Researcher: The target is an HTH merR-type domain-containing protein from Bacillales.

Target sequence: MEPTFSIAEISQKSGFSYDTIRYYVKIGLLPSAKRKENGHREYGRAHLERLIFISHLKRTGMPLKEIERYMSLASTHNYENCYSVLYEHKLHIESQMAEMKTTLEVVNYKLLHFKDLMKQSGLGGD

Starting minibinder sequence: MSEEEKEREEAKKKIIEVLSRRTGVSEEEAEAVFEEYLGDRMGEMTVFTLSFYLFGLADRLEKKKQ

Modelled complex:
Amino acid sequence: MEPTFSIAEISQKSGFSYDTIRYYVKIGLLPSAKRKENGHREYGRAHLERLIFISHLKRTGMPLKEIERYMSLASTHNYENCYSVLYEHKLHIESQMAEMKTTLEVVNYKLLHFKDLMKQSGLGGD
Amino acid sequence: MSEEEKEREEAKKKIIEVLSRRTGVSEEEAEAVFEEYLGDRMGEMTVFTLSFYLFGLADRLEKKKQ
């Protein structure tokens, strides 16, 4: 049996607000939520997995418009263009990783150079 | 076979075709990697969720080429 979540539970687990989750259902980014006998919405593992996926993409700077594009393509089984969206995102992530590595190298160089400059004054010449 | 099962199998075939074209490996190799990576879990996934694994599948296939 697949577990279900209340709006409060899926909000806590995903990190998205109630309003954001409802908005994502409204625009089709998430599937429709089923209603329980008491009228409350219930969400499934598929909702949580999508929210977690969306969260990761947003953290890397993917615009919501591109995330919407992907979800639309997936819903129509357009896997060729899904691949292209993911591939371009991969390239973006790899570019960000390279920039972060370069930034770290610059910081390490400055720290090493700063330490050299701060060594005893007699070592530095005049 | 249920309608859901038919849809999942159809999606799998399309995904394998895209992966084969984009990575350059045969459909047979792409299917083998798909089965290794997702085969026992596919029945528990929605058709929509399968698409999220395109990236991981493609990466595995590219590494096999190199």

Modeller: All structures and outcomes here are computed predictions, untested by experiment.

Researcher: The first trial is K14H+T46Y. Binder Lys14 rests against target Tyr79, while binder Thr46, in a loop, has no steady partner. Keep or toss, binding-wise?

Modeller: Toss; predicted binding worsens greatly. The variant has no reliable placement on the target, so contacts cannot show which change hurts.

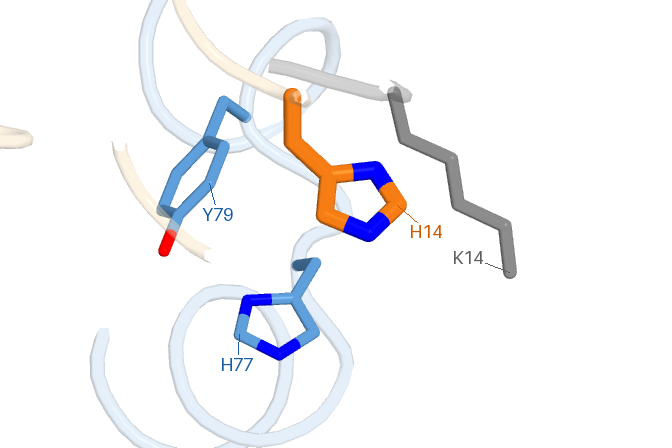
K14H beside target His77 and Tyr79, with the old side chain gray, the new one orange and target residues blue. The close-ups each come from a single predicted structure, whose polar contacts are dashed; the text counts only contacts that most of the models share.

Researcher: Binder Glu4 has no steady contact, and Phe55 packs against target Leu86 and Lys90. Is binding worse or better with E4R+F55V?

Modeller: Better, by prediction, and this becomes the working design. Arg4, in the binder's first helix, forms a salt bridge with target Glu49, despite lying against the target's like-charged Arg45. Val55, in the third helix, meets target Tyr83, Leu86 and Tyr87. The charge pair, the smaller side chain's fit, or both may help.

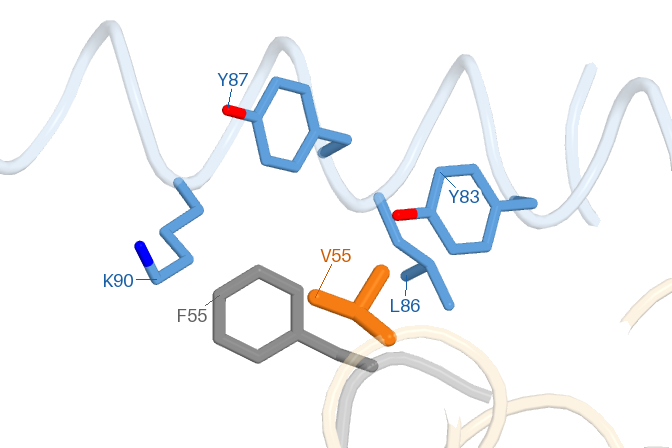
F55V among target Tyr83, Leu86, Tyr87 and Lys90, with the old binder overlaid on the new pose.

Researcher: Binder Glu7 touches target His77, and Leu54 sits against target Tyr79, Cys82 and Tyr83. Is E7N+L54K a gain or a loss for binding, in your view?

Modeller: Seemingly a large loss, with no dependable pose predicted. Burying lysine's charge among those aromatic rings may be costly, though its effect isn't isolated.

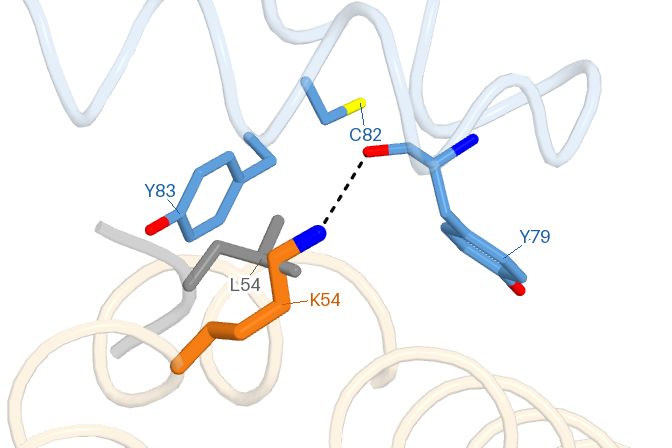
L54K beside target Tyr79, Cys82 and Tyr83.

Researcher: With binder Glu7 on target His77, and binder Val55 on target Tyr83, Leu86 and Tyr87, does E7T+V55M bind less or more avidly than the working design?

Modeller: Much less avidly, as modelled. Thr7 only grazes target His77, while Met55 keeps valine's partners and reaches target Lys90. The weakened histidine contact may matter, or the longer methionine may fit poorly.

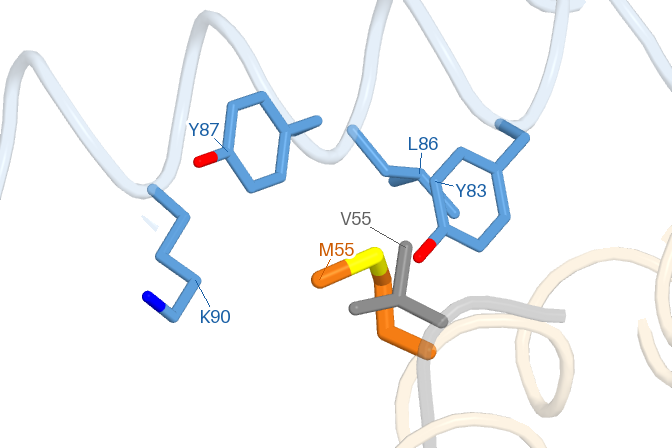
V55M among target Tyr83, Leu86, Tyr87 and Lys90.

Researcher: Binder Val18 contacts target Tyr79 and Glu80, and binder Thr49 just brushes target Phe53. Is V18Y+T49F bad news for binding?

Modeller: Yes, predicted binding suffers. Tyr18 adds target Tyr83, and Phe49 lies against target Phe53 and His56. However, binder Arg21 and Arg22 lose their salt bridges to target Glu80. The bulky tyrosine may disturb those neighbouring pairs, costing more than the added packing returns.

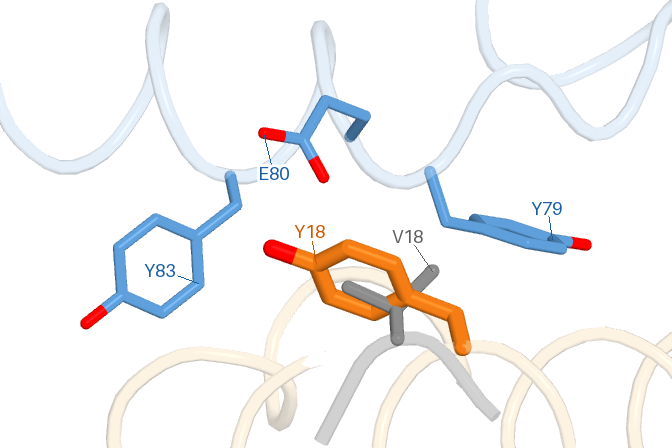
V18Y beside target Tyr79, Glu80 and Tyr83.

Researcher: Binder Arg22 pairs with target Glu80, touches Tyr83 and hydrogen-bonds to Ser84. Binder Leu54 meets target Tyr79, Cys82 and Tyr83. With R22D+L54F, would the binder hold on more firmly?

Modeller: No, far less firmly by prediction, and no convincing pose emerges. Aspartate probably repels target Glu80, and a rigid phenylalanine may crowd leucine's site.

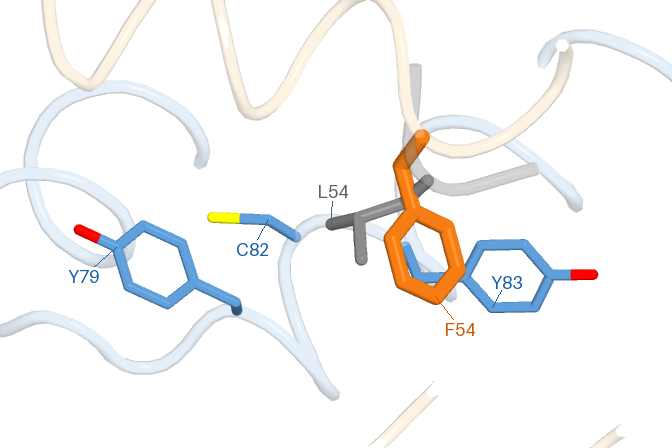
L54F beside target Tyr79, Cys82 and Tyr83.

Researcher: Binder Val18 touches target Tyr79 and Glu80, and binder Arg21 pairs with that glutamate. Binder Val47 skims target Tyr79, while Ser51 rests on it and hydrogen-bonds to target Tyr70. V18N+R21D+V47Y+S51V: keep or toss?

Modeller: Toss; computed binding worsens sharply, leaving the pose uncertain. Plausible costs include placing a negative charge beside target Glu80 and removing serine's hydroxyl.

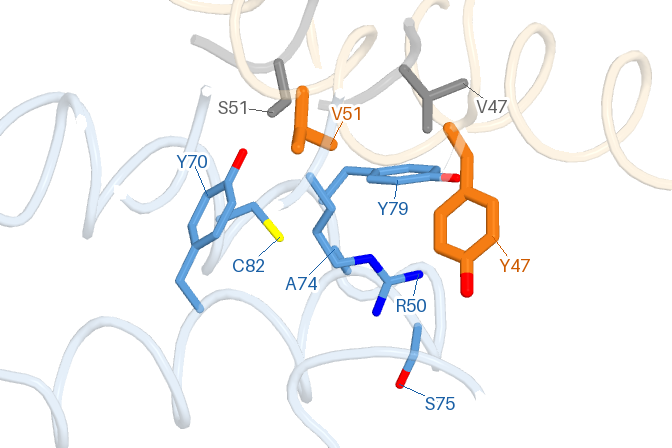
S51V and V47Y near target Arg50, Tyr70, Ala74, Ser75, Tyr79 and Cys82.

Researcher: Binder Thr46 now leans on target Glu49, and binder Ser51 contacts target Tyr70 and Tyr79. Is binding worse or better with T46Y+S51V?

Modeller: Worse, in the prediction. Tyr46 touches target Ala46 and Glu49, while binder Arg4 loses its salt bridge there. Val51 packs against target Tyr70, Tyr79 and Cys82 without serine's hydrogen bond. Extra packing apparently fails to repay the lost polar interactions.

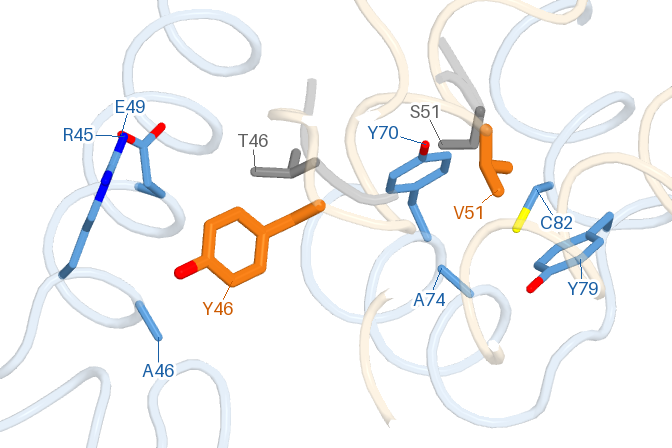
S51V and T46Y near target Ala46, Glu49, Tyr70, Tyr79 and Cys82.

Researcher: Binder Thr49 hardly reaches target Phe53, and binder Asp59 has no steady partner. Is T49E+D59E a gain or a loss?

Modeller: Seemingly a gain in predicted binding, and both changes join the working design. Binder Glu49 still only grazes target Phe53, but Glu59 forms a salt bridge with target Lys90. Glutamate's extra methylene likely supplies the reach, though neither change is tried alone.

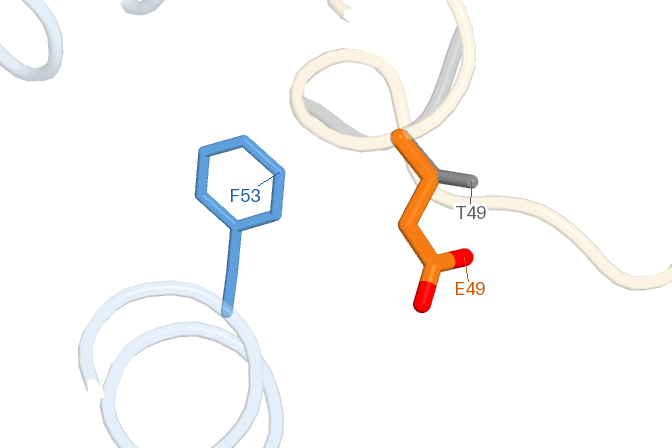
T49E beside target Phe53.

Researcher: In the binder's third helix, Phe48 lies against target Arg50, Phe53, Met71 and Ala74. Binder Phe52 meets target Phe53, Leu57 and Leu86. Binder Leu54 touches target Tyr79, Cys82 and Tyr83, while Gly56 has no regular partner. Does F48Y+F52K+L54M+G56A bind less or more avidly than the working design?

Modeller: Far less avidly, by prediction. Tyr48 trades target Ala74 for Tyr70, Met54 keeps leucine's partners, and Ala56 finds none. Lys52 pairs with target Glu49 but leaves both target leucines, and binder Arg4 loses its bridge to that glutamate. Taking an aromatic ring off a hydrophobic patch is one likely cost.

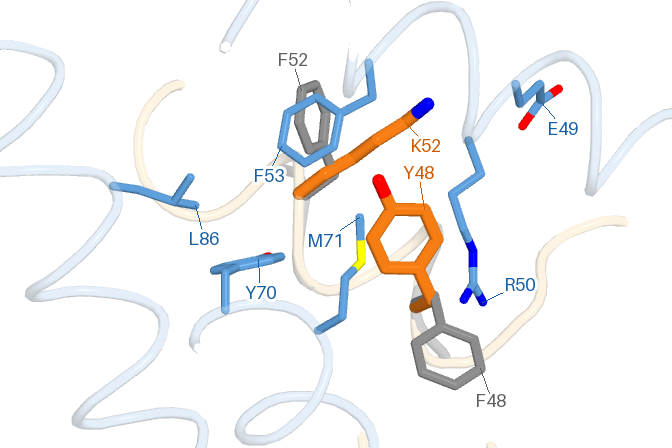
F48Y and F52K near target Glu49, Arg50, Phe53, Tyr70, Met71 and Leu86, with the old binder overlaid on the new pose.

Researcher: Binder Lys14 touches target His77 and Tyr79, binder Val18 meets target Tyr79 and Glu80, and binder Thr46 rests on target Glu49. The binder's own Glu49 skims target Phe53. Is K14L+V18Y+T46Y+E49L bad news for binding?

Modeller: Yes, predicted binding suffers badly, with no trustworthy pose to explain why. Both tyrosine changes also appear in earlier losses, so these sites may dislike bulk, though other changes always accompany them.

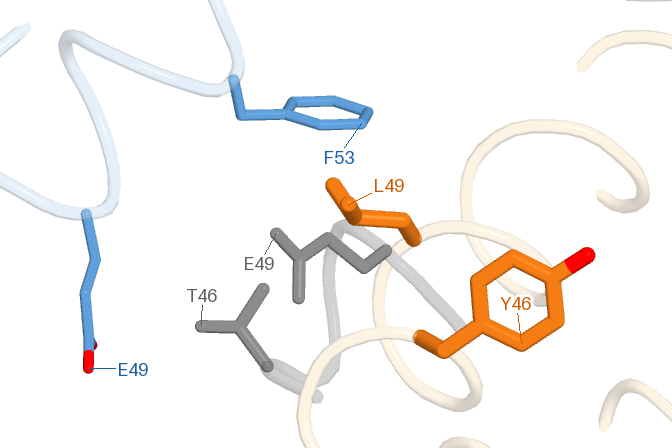
T46Y and E49L near target Glu49 and Phe53, with the variant overlaid on the working design's pose.

Researcher: Binder Lys14 contacts target His77 and Tyr79, and binder Glu49 brushes target Phe53. Binder Leu54 sits against target Tyr79, Cys82 and Tyr83, while Glu59 pairs with target Lys90. With K14R+E49R+L54R+E59L, would the binder hold on more firmly?

Modeller: No, much less firmly as computed, and its placement is unreliable. Leucine cannot keep the salt bridge, and Arg54, like the earlier lysine, probably brings a charge into a site ill suited to it.

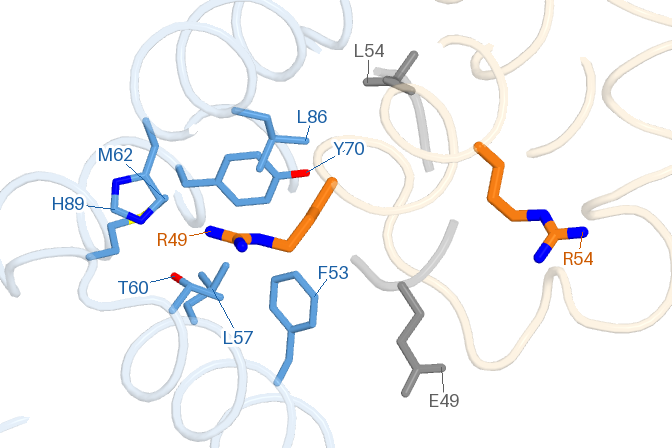
L54R and E49R with target Phe53, Leu57, Tyr70 and Leu86, the variant overlaid on the working design's pose.

Researcher: Binder Phe48 is surrounded by target Arg50, Phe53, Met71 and Ala74, and binder Glu49 scarcely meets target Phe53. F48Y+E49G: keep or toss?

Modeller: Toss; predicted binding worsens greatly. Tyr48 keeps those partners and adds a hydrogen bond to target Arg50, Gly49 still grazes target Phe53, and binder Glu7 leaves target His77. These contacts hardly explain so large a drop. Glycine may destabilize the helix, or the added hydroxyl may be costly to bury.

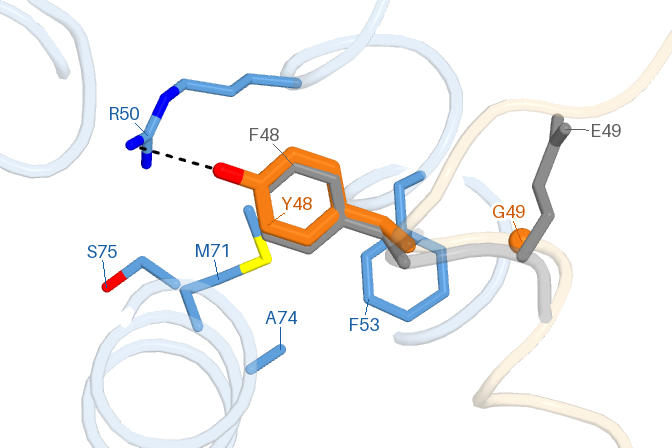
F48Y and E49G near target Arg50, Phe53, Met71, Ala74 and Ser75.

Researcher: Binder Glu49 skims target Phe53, and binder Phe52 covers target Phe53, Leu57 and Leu86. Binder Leu54 meets target Tyr79, Cys82 and Tyr83, while Leu61 has no steady contact. Is binding worse or better with E49W+F52Y+L54Q+L61I?

Modeller: Better, as modelled, and all four changes enter the working design. Trp49 lies against target Phe53 and His56. Tyr52 keeps phenylalanine's partners, hydrogen-bonds to target His56 and makes a backbone hydrogen bond with target Tyr70. Gln54 stays against target Tyr79 and Tyr83 and hydrogen-bonds to the former's backbone, while Ile61 finds no partner. Broader aromatic coverage and uncharged hydrogen bonding plausibly help, but the credit cannot be divided.

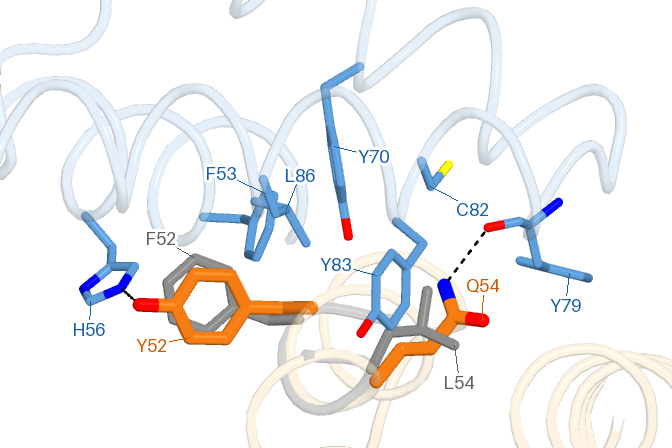
F52Y and L54Q among target Phe53, His56, Tyr70, Tyr79, Cys82, Tyr83 and Leu86.

Researcher: Binder Ala11 rests on target Tyr79, and binder Val55 on target Tyr83, Leu86 and Tyr87. Is A11L+V55I a gain or a loss?

Modeller: Seemingly a large loss in predicted binding. Leu11 adds target His77 and Ile55 adds target Lys90, but binder Arg4 loses its bridge to target Glu49. Enlarging side chains that already fit may nudge the helices out of position.

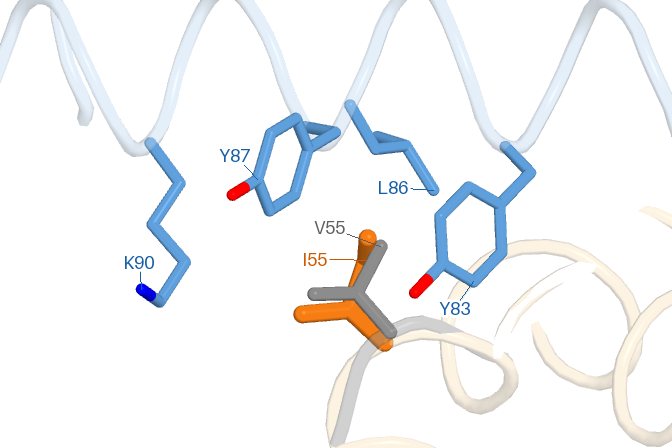
V55I among target Tyr83, Leu86, Tyr87 and Lys90.

Researcher: Binder Ile15 touches target Tyr79. Binder Phe48 contacts target Arg50, Phe53, Met71 and Ala74, with a backbone hydrogen bond to target Tyr70. Does I15V+F48N bind less or more avidly than the working design?

Modeller: Far less avidly, by prediction. Val15 has no steady target contact, and Asn48 retains only target Phe53. The smaller side chains probably leave hydrophobic surface uncovered.

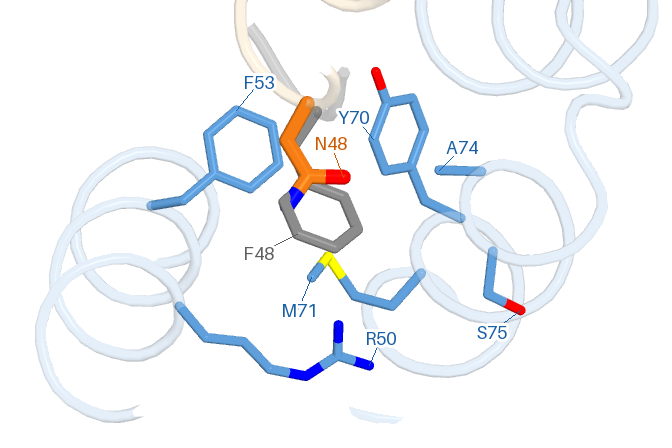
F48N near target Arg50, Phe53, Tyr70, Met71, Ala74 and Ser75.

Researcher: Which design is best overall?

Modeller: The one carrying E4R+T49W+F52Y+L54Q+F55V+D59E+L61I relative to the start. It is predicted to bind far better than the starting design, with a confidently modelled interface.

Final sequence: MSEREKEREEAKKKIIEVLSRRTGVSEEEAEAVFEEYLGDRMGEMTVFWLSYYQVGLAERIEKKKQ

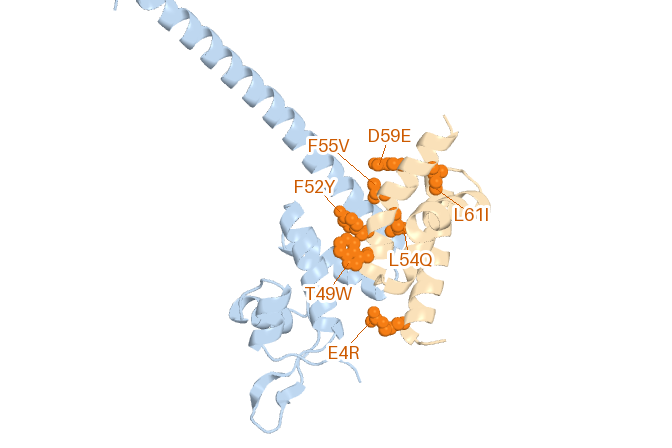
The final complex, with the target pale blue, the binder pale orange and side chains that differ from the start as orange spheres.

Researcher: What does this target want from a binder?

Modeller: The predictions favor two binder helices closing around target Tyr79 and Tyr83. The first supplies aliphatic side chains at 11, 15 and 18, with Arg21 and Arg22 facing target Glu80. The third offers aromatic rings at 48, 49 and 52 around target Phe53, a serine at 51 for target Tyr70, an uncharged glutamine or leucine at 54, and a compact valine at 55. At the edges, binder Arg4 and Glu59 complement target Glu49 and Lys90.

The predictions disfavor designs with aspartate at binder positions 21 or 22, positive charge at 52 or 54, tyrosine or asparagine at 48, valine at 51, or added bulk at 11, 18, 46 or 55. Each comes with other changes, so these cautions are inferences. Extra packing that displaces a salt bridge repeatedly fares worse in the predictions.